Our target was an ImmA/IrrE family metallo-endopeptidase from Phycisphaerae, or possibly one domain of it: MKTSYAVRVKRWRRSMSGCAWRTDYESGRSINWIEAPMPRTPISLAIFLHEVGHHAVGFQRYKRRCEEEYHVWLWAIEKMRELGIEPDERVLRRFDLSMRYAVGKALRRGVKNLPESLMQFAPPEAASPEAASPAA

We started from this 64-residue minibinder: GKATIYFYSDDYDGDDYASPVVEVDEDEEEAEENGNYYEIIFSDDPKEDKDALKEVLEKYYNSQ

Here is the predicted structure of the unmutated complex.
Amino acid sequence: MKTSYAVRVKRWRRSMSGCAWRTDYESGRSINWIEAPMPRTPISLAIFLHEVGHHAVGFQRYKRRCEEEYHVWLWAIEKMRELGIEPDERVLRRFDLSMRYAVGKALRRGVKNLPESLMQFAPPEAASPEAASPAA
Amino acid sequence: GKATIYFYSDDYDGDDYASPVVEVDEDEEEAEENGNYYEIIFSDDPKEDKDALKEVLEKYYNSQ
């Protein structure tokens, strides 16, 4: 059984950024929208697929934005490889920076109990002095 | 009637929750739907996805 879904590009962006939204009507009809850069290079493809990924993963599947971002990025990277495009250094750096930002923001706002998969992106413990001379 | 919007934006430094829920007038959203856009059908077949993406890129270049 084949699963398919439509994604509508409202605008091709000139920046390496995007957005995604889904409009649900009272009739039960839904429309998936994005704005994204035209996918011409590995990085623009990754960002384009990141926005598509919000629809593929689904809004409201995760409570926290950083959780959604993590699963959307994993989806986008896997999709790149399925399309025959290996994520290059710029893609992996963008993934890492985006996740560090999202997780850092959540922790600064007091979010508790993030999964271990997200804690890998947490900033180092601030002001933890290197124990060059531990108490023992 | 009303339509419900779920959204994410790279440019929006907002809430820690995945998406705010916004209600809008369905007639305004239907008018927005009639504007210009490019459409891509994604599936679970990577070959079809490659072809769909290639078609959109060709359509874009032909419109330059």

Let's begin with the site. The binder's first strand paired with the target strand running from Ala20 to Asp24, and its third strand with target Tyr5 to Val9, beside a hydrophobic patch around target Phe48. An acidic binder loop faced the target's Arg65, Arg94, Lys105 and Arg109. The binder's first helix lay against target Tyr25, and its second against target Trp12, Met38 and Pro39.

Every structure and every change in binding here was predicted, not measured.

## Mutant 1

We begin with D44G/L57I, which was predicted to bind more strongly than the starting design. Gly44 gave up the aspartate's backbone hydrogen bond to target Thr3, while Ile57 kept the leucine's packing against target Met38 and Pro39. Binder Lys50 gained a hydrogen bond to the backbone of target Leu83. Perhaps a more flexible loop let the second helix settle, but neither mutation was tested alone. Both were carried forward.

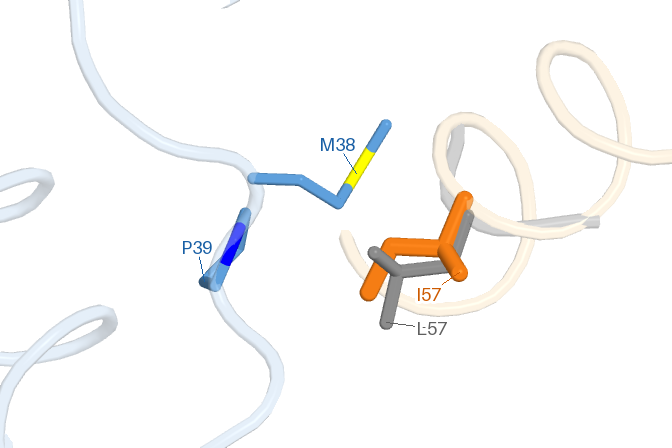
L57I, with the old side chain gray, the new one orange, and target Met38 and Pro39 blue. Dashes in these pictures mark polar contacts in a single prediction; the text counts only contacts that most of the models share.

## Mutant 2

In the I40V/V56I mutant, predicted recognition of the target was poorer. Ile56 reached target Trp12 better than valine had, but Val40, a carbon shorter than isoleucine, lost target Phe48. That hydrophobic contact may have been worth more than the one gained.

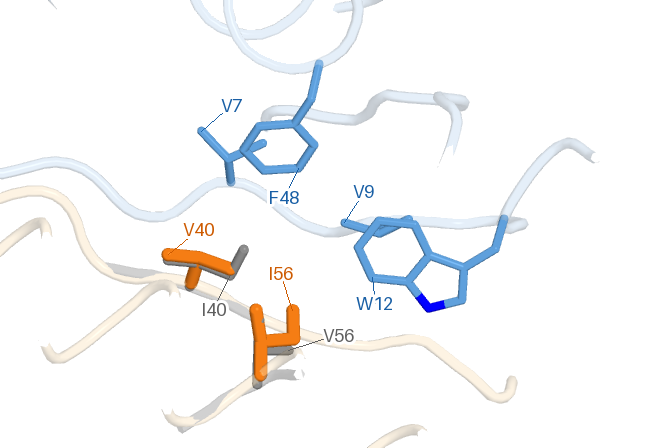
I40V/V56I with target Val7, Val9, Trp12 and Phe48.

## Mutant 3

When the binder carried E26M/G44L, its predicted affinity fell sharply. No reliable pose emerged, leaving only the old contacts to reason from. Binder Glu26 had hydrogen-bonded to the backbone of the target's own Glu26, which a methionine side chain cannot do, and leucine may have strained the loop at position 44.

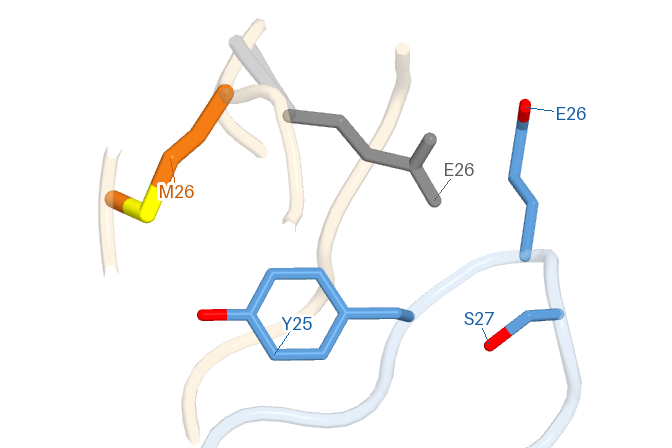
E26M with target Tyr25, Glu26 and Ser27.

## Mutant 4

A3I/I40E/D45E, placed in the running best, shifted predicted binding very unfavorably. The binder could not be positioned with confidence. Its Ala3 had rested on target Tyr25, and its Asp45 had no steady partner. I40E is a natural suspect, since it put a charge where isoleucine had met target Phe48.

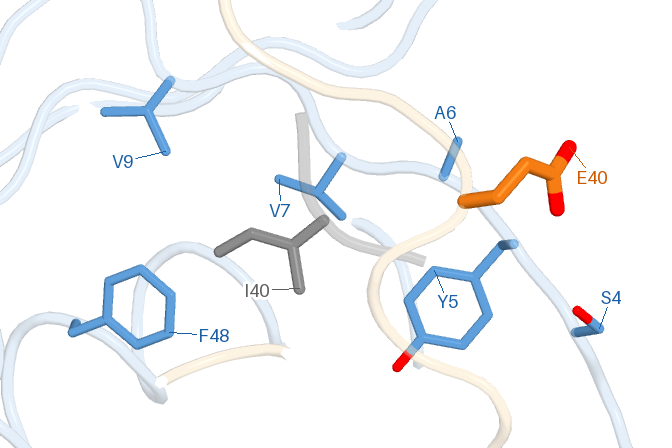
I40E laid onto the earlier pose, with target Val7, Val9 and Phe48.

## Mutant 5

Next came S19D/D49A, predicted to bind far more weakly than the running best. Again the pose was uncertain. Binder Ser19 had hydrogen-bonded to target Glu68, which an aspartate would probably repel, and alanine could not replace the salt bridge from binder Asp49 to target Lys79.

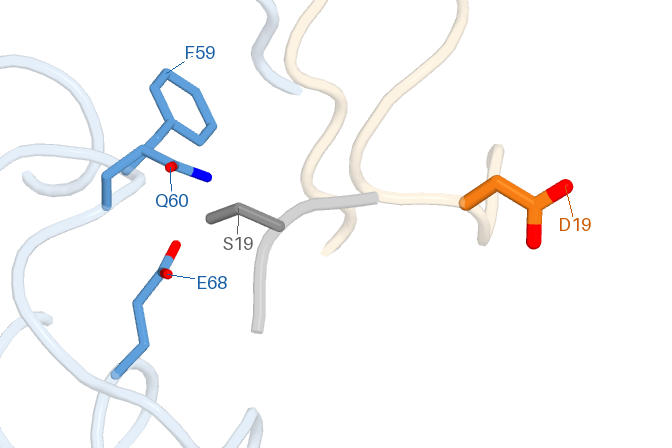
S19D laid onto the earlier pose, with target Phe59, Gln60 and Glu68.

## Mutant 6

In the F7M/Y17D/V22K mutant, computed recognition was better. Met7 stayed against target Trp21 and added a backbone hydrogen bond to target Arg65. Asp17 lost most of the tyrosine's packing on target Lys63, and Lys22 made no lasting contact. Binder Asp16 regained a salt bridge to target Arg109, so a more acidic loop may have suited this basic surface. All three mutations joined the running best.

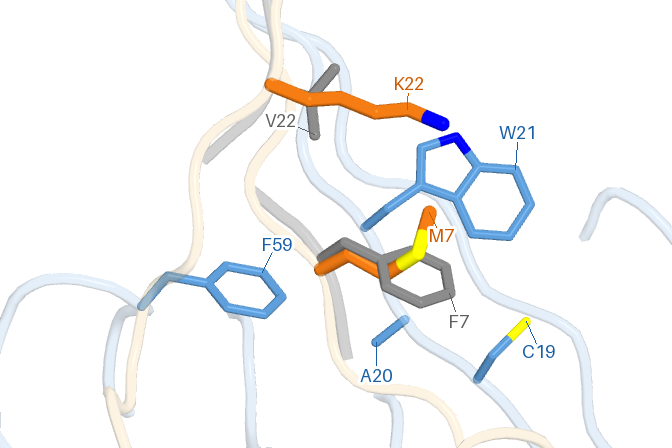
F7M/V22K with target Cys19, Ala20, Trp21 and Phe59.

## Mutant 7

With A18K/E33D in the binder, expected affinity fell. Lys18 lost the alanine's backbone hydrogen bond to target Lys63 and brought positive charge to an already basic region. The shorter Asp33 touched target Trp33 but gave up a salt bridge to target Arg29 and a hydrogen bond to target Tyr25. Either mutation could have been costly.

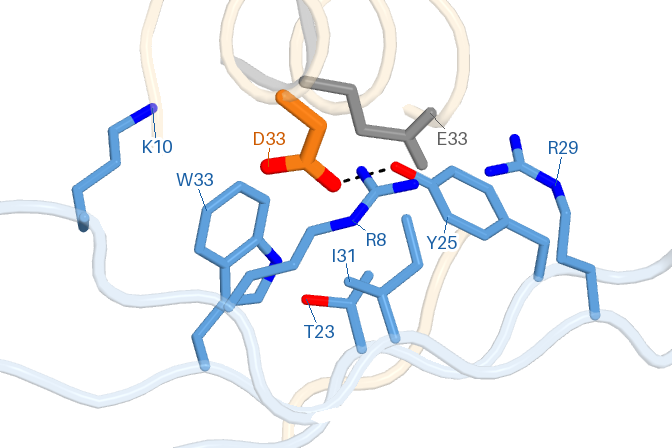
E33D with target Tyr25, Arg29, Ile31 and Trp33.

## Mutant 8

Placing D17T/F42Y in the running best made predicted binding much weaker, and left no trustworthy pose. Binder Asp17 had only brushed the target, whereas binder Phe42 had nestled among target Tyr5, Val7, Phe48 and Val52. Burying a hydroxyl in so greasy a pocket may have been the larger penalty.

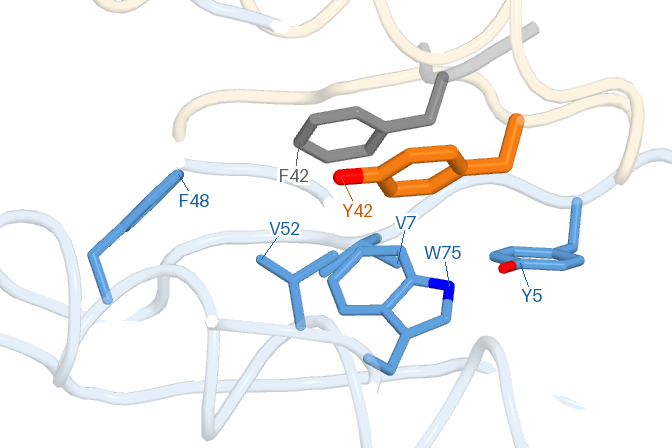
F42Y with target Tyr5, Val7, Phe48, Val52 and Trp75.

## Mutant 9

Then came T4I/I40L, modelled as binding more weakly than the running best. Both positions kept their strand pairing, and Leu40 still met target Phe48, so the local contacts don't explain it. Elsewhere, binder Phe42 traded target Val7 for Leu49, and binder Tyr8 left target His50 and Glu51, suggesting a shifted fit.

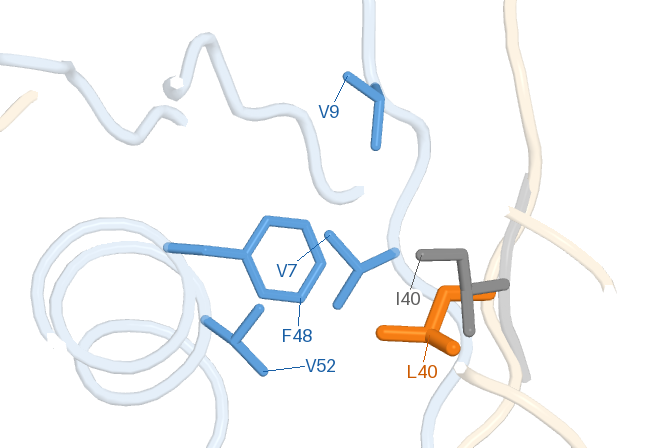
I40L with target Val7, Val9, Phe48 and Val52.

## Mutant 10

In the D15T/I40M mutant, predicted recognition was far poorer. Met40 still reached target Phe48. Thr15 removed a charge near the basic patch, and neighboring binder Asp16 lost its salt bridge to target Arg109. Other contacts formed elsewhere, however, and the size of the drop remained unexplained.

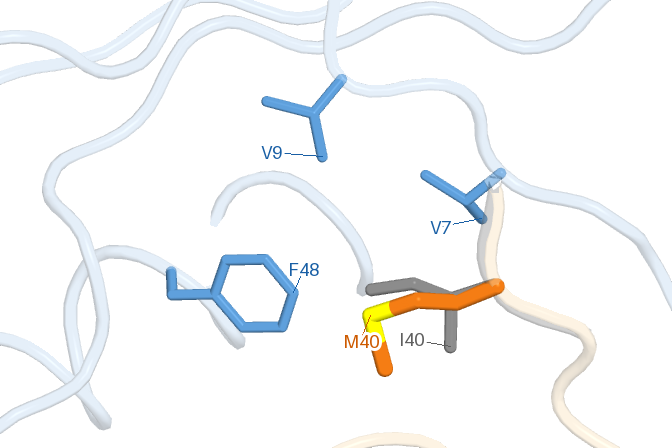
I40M with target Val7, Val9 and Phe48.

## Mutant 11

When the binder carried A3F/I5L, its computed affinity dropped. Phe3 and Leu5 made backbone hydrogen bonds to target Asp24 and Arg22, but the old packing on target Tyr25 and Trp21 disappeared. The new backbone bonds apparently did not make up for the lost side-chain fit.

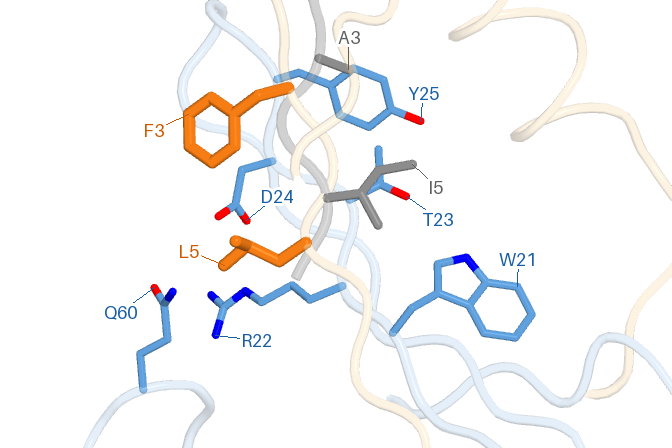
A3F/I5L with target Trp21, Arg22, Asp24 and Tyr25.

## Mutant 12

I5D/D10H, added to the running best, shifted predicted binding unfavorably. Asp5 exchanged packing on target Trp21 for a hydrogen bond to target Thr23. His10 bonded to target His54 and Glu69, abandoning the aspartate's hydrogen bonds to target Gly18 and salt bridge to target Arg94. The original partners seem to have been worth more.

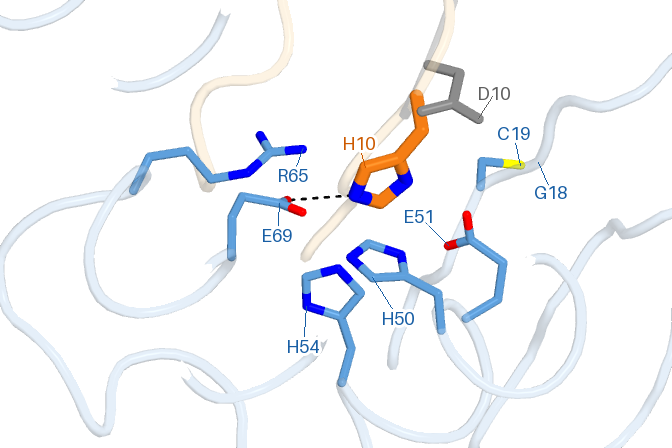
D10H with target Gly18, His50, His54 and Glu69.

## Mutant 13

We come to D16G/A18G/I40V, predicted to bind more weakly than the running best. The glycines lost backbone hydrogen bonds to target Arg65 and Lys63, possibly because the loop became too mobile, and the salt bridge from position 16 to target Arg109 went too. Val40 again fell short of target Phe48.

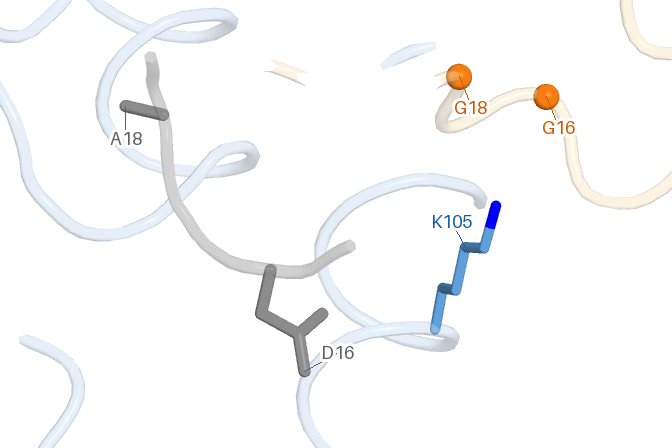
D16G/A18G with target Lys105, the old binder laid onto the new pose.

## Mutant 14

In the E29D/E32R/E39F mutant, modelled recognition was poorer. Asp29 hydrogen-bonded to target Tyr25 instead of Thr23, and Phe39 simply kept the contact with target Ala6. Arg32 reversed a charge that had paired with target Lys10, and losing that salt bridge plausibly contributed.

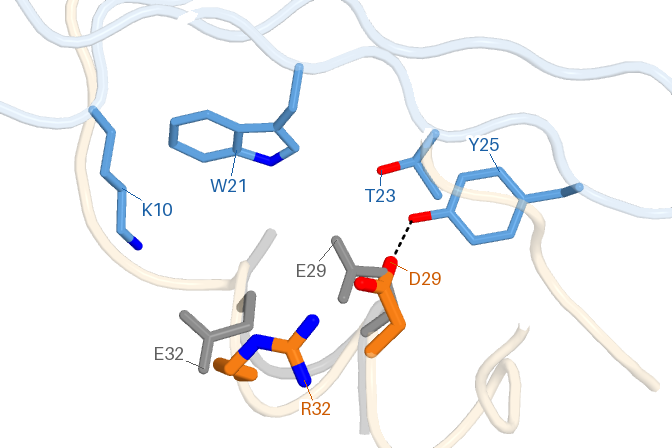
E29D/E32R with target Lys10, Trp21, Thr23 and Tyr25.

## Mutant 15

With M7Y/G14D/D45N in the binder, predicted affinity held about steady. Tyr7 reproduced the methionine's contacts with target Trp21 and Arg65. Asp14 kept a backbone hydrogen bond to target Arg109 but lost the one to Lys105, and position 45 hardly engaged the target either way. The running best stayed as it was.

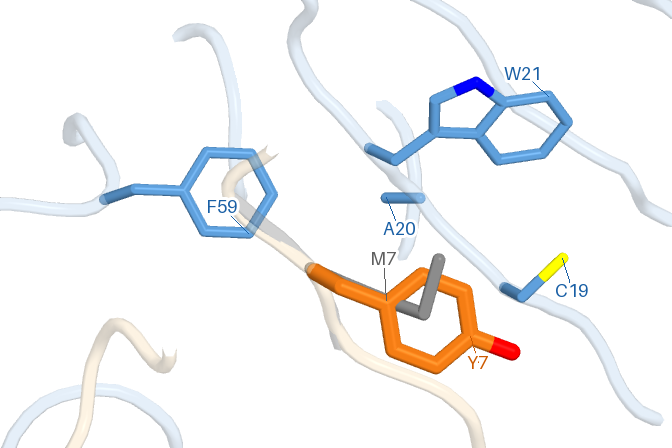
M7Y with target Cys19, Ala20, Trp21 and Phe59.

## Mutant 16

Putting S9A/Y61Q into the running best weakened computed binding. Position 9 only grazed the target before and after, but Gln61 lost the tyrosine's hydrogen bond to target Arg40, perhaps for lack of reach. Binder Asp11 also lost its salt bridge to target Arg13.

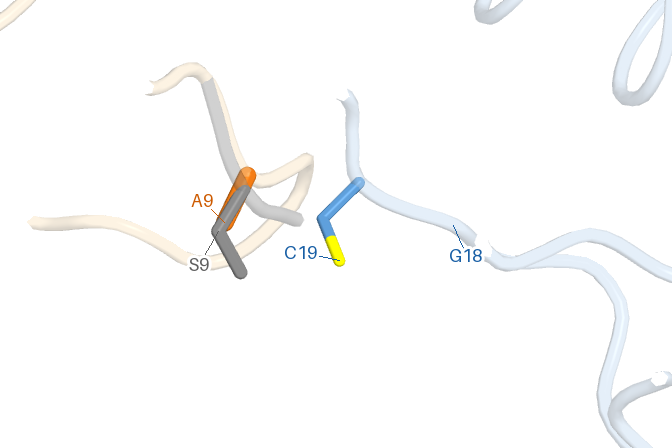
S9A with target Gly18 and Cys19.

## Mutant 17

Next was D10E/P46K, expected to bind more weakly than the running best. Glu10 kept the salt bridge to target Arg94 but lost the hydrogen bonds to target Gly18, suggesting that length mattered here as well as charge. Lys46 lost the proline's packing on target Glu82 and formed no salt bridge in return.

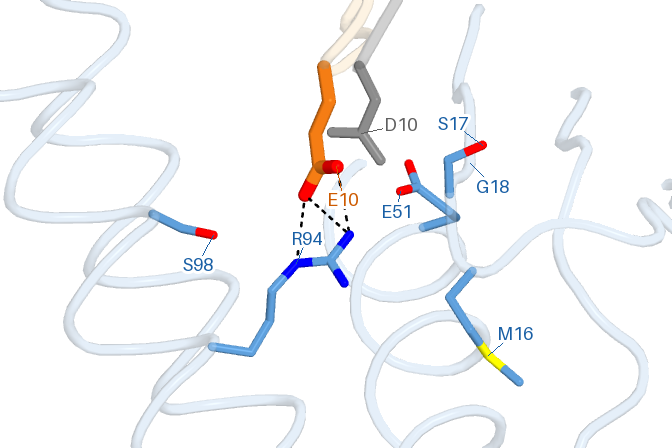
D10E with target Ser17, Gly18, Glu51 and Arg94.

## Mutant 18

In the D15L/D16N/E39D mutant, predicted recognition was poorer. Leu15 and Asn16 stripped two charges from the loop and made no steady contact, whereas Asp16 had held target Arg65 and Arg109. Binder Asp39 gained a salt bridge to target Arg8, apparently too little to compensate.

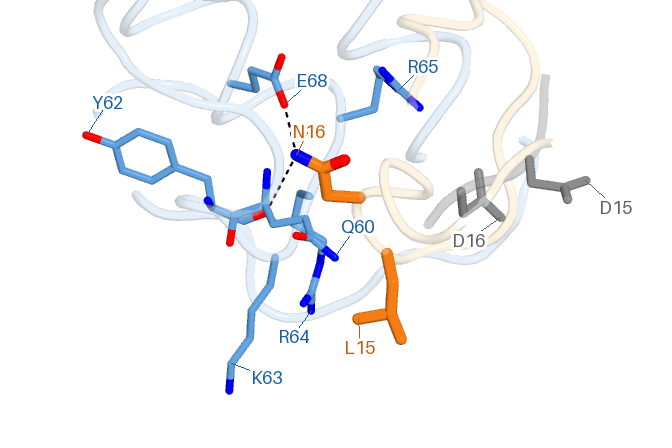
D15L/D16N with target Lys63, Arg64 and Arg65, the old binder laid onto the new pose.

## Mutant 19

When the binder carried G14D/E29A, its predicted affinity rose. Asp14 kept the backbone hydrogen bonds to target Lys105 and Arg109 and added a salt bridge to target Arg65. Ala29 let go of target Thr23 but stayed against target Tyr25, hydrogen-bonding to it through the binder's backbone. Recall that G14D made no such bridge in mutant 15, so any benefit may have depended on the accompanying mutations. Both mutations were kept.

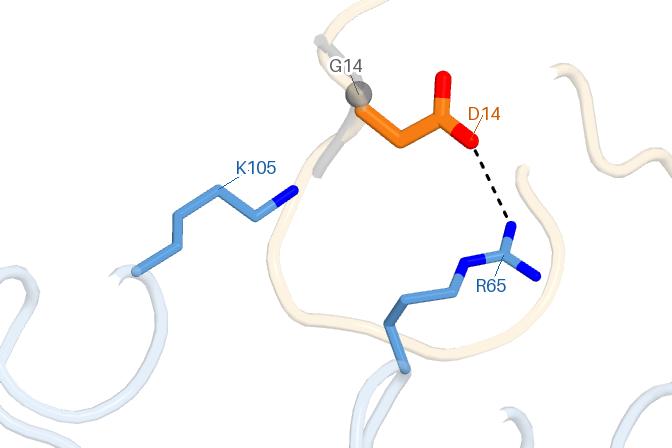
G14D with target Arg65 and Lys105.

## The final design

Mutant 19 was the overall best, predicted to bind far more strongly than the start. It combined F7M/G14D/Y17D/V22K/E29A/D44G/L57I in this sequence: GKATIYMYSDDYDDDDDASPVKEVDEDEAEAEENGNYYEIIFSGDPKEDKDALKEVIEKYYNSQ

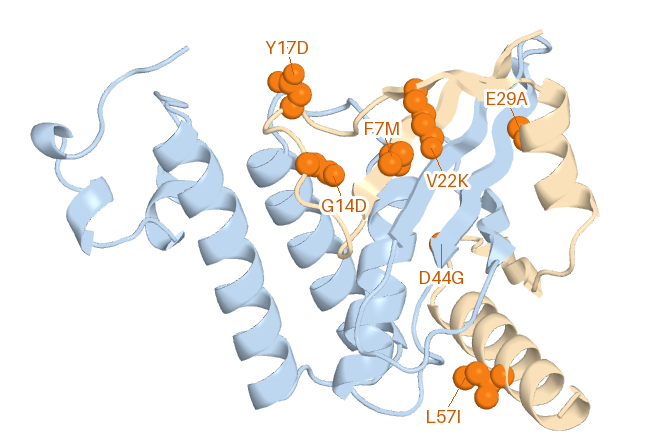
The final complex, with the target pale blue, the binder pale orange, and side chains that differ from the start as orange spheres.

So what did this target want? Mutations always came in groups, so lessons about single positions are inferences. The predictions favored two binder strands pairing with the target's own. One carried Ile5 against target Trp21, with the aromatic Tyr6 and Tyr8 making broad contacts. The other set Ile40 and Phe42 against the hydrophobic patch at target Phe48.

They also favored an acidic loop, with a short aspartate at position 10 and Asp13, Asp14, Asp16 and Asp17 facing the target's arginines and lysine, followed by the small, neutral Ala18 and Ser19. On the binder's helices, they favored glutamates at 26, 32 and 33, hydrophobic side chains at 53, 57 and 60, and a tyrosine at 61 to reach target Arg40.

The predictions argued against removing the loop's negative charges, putting an acid beside target Glu68, or bringing polar groups into the hydrophobic patch. Even conservative swaps deserved caution: every mutant that replaced binder Ile40 or Asp10 was predicted to bind more weakly.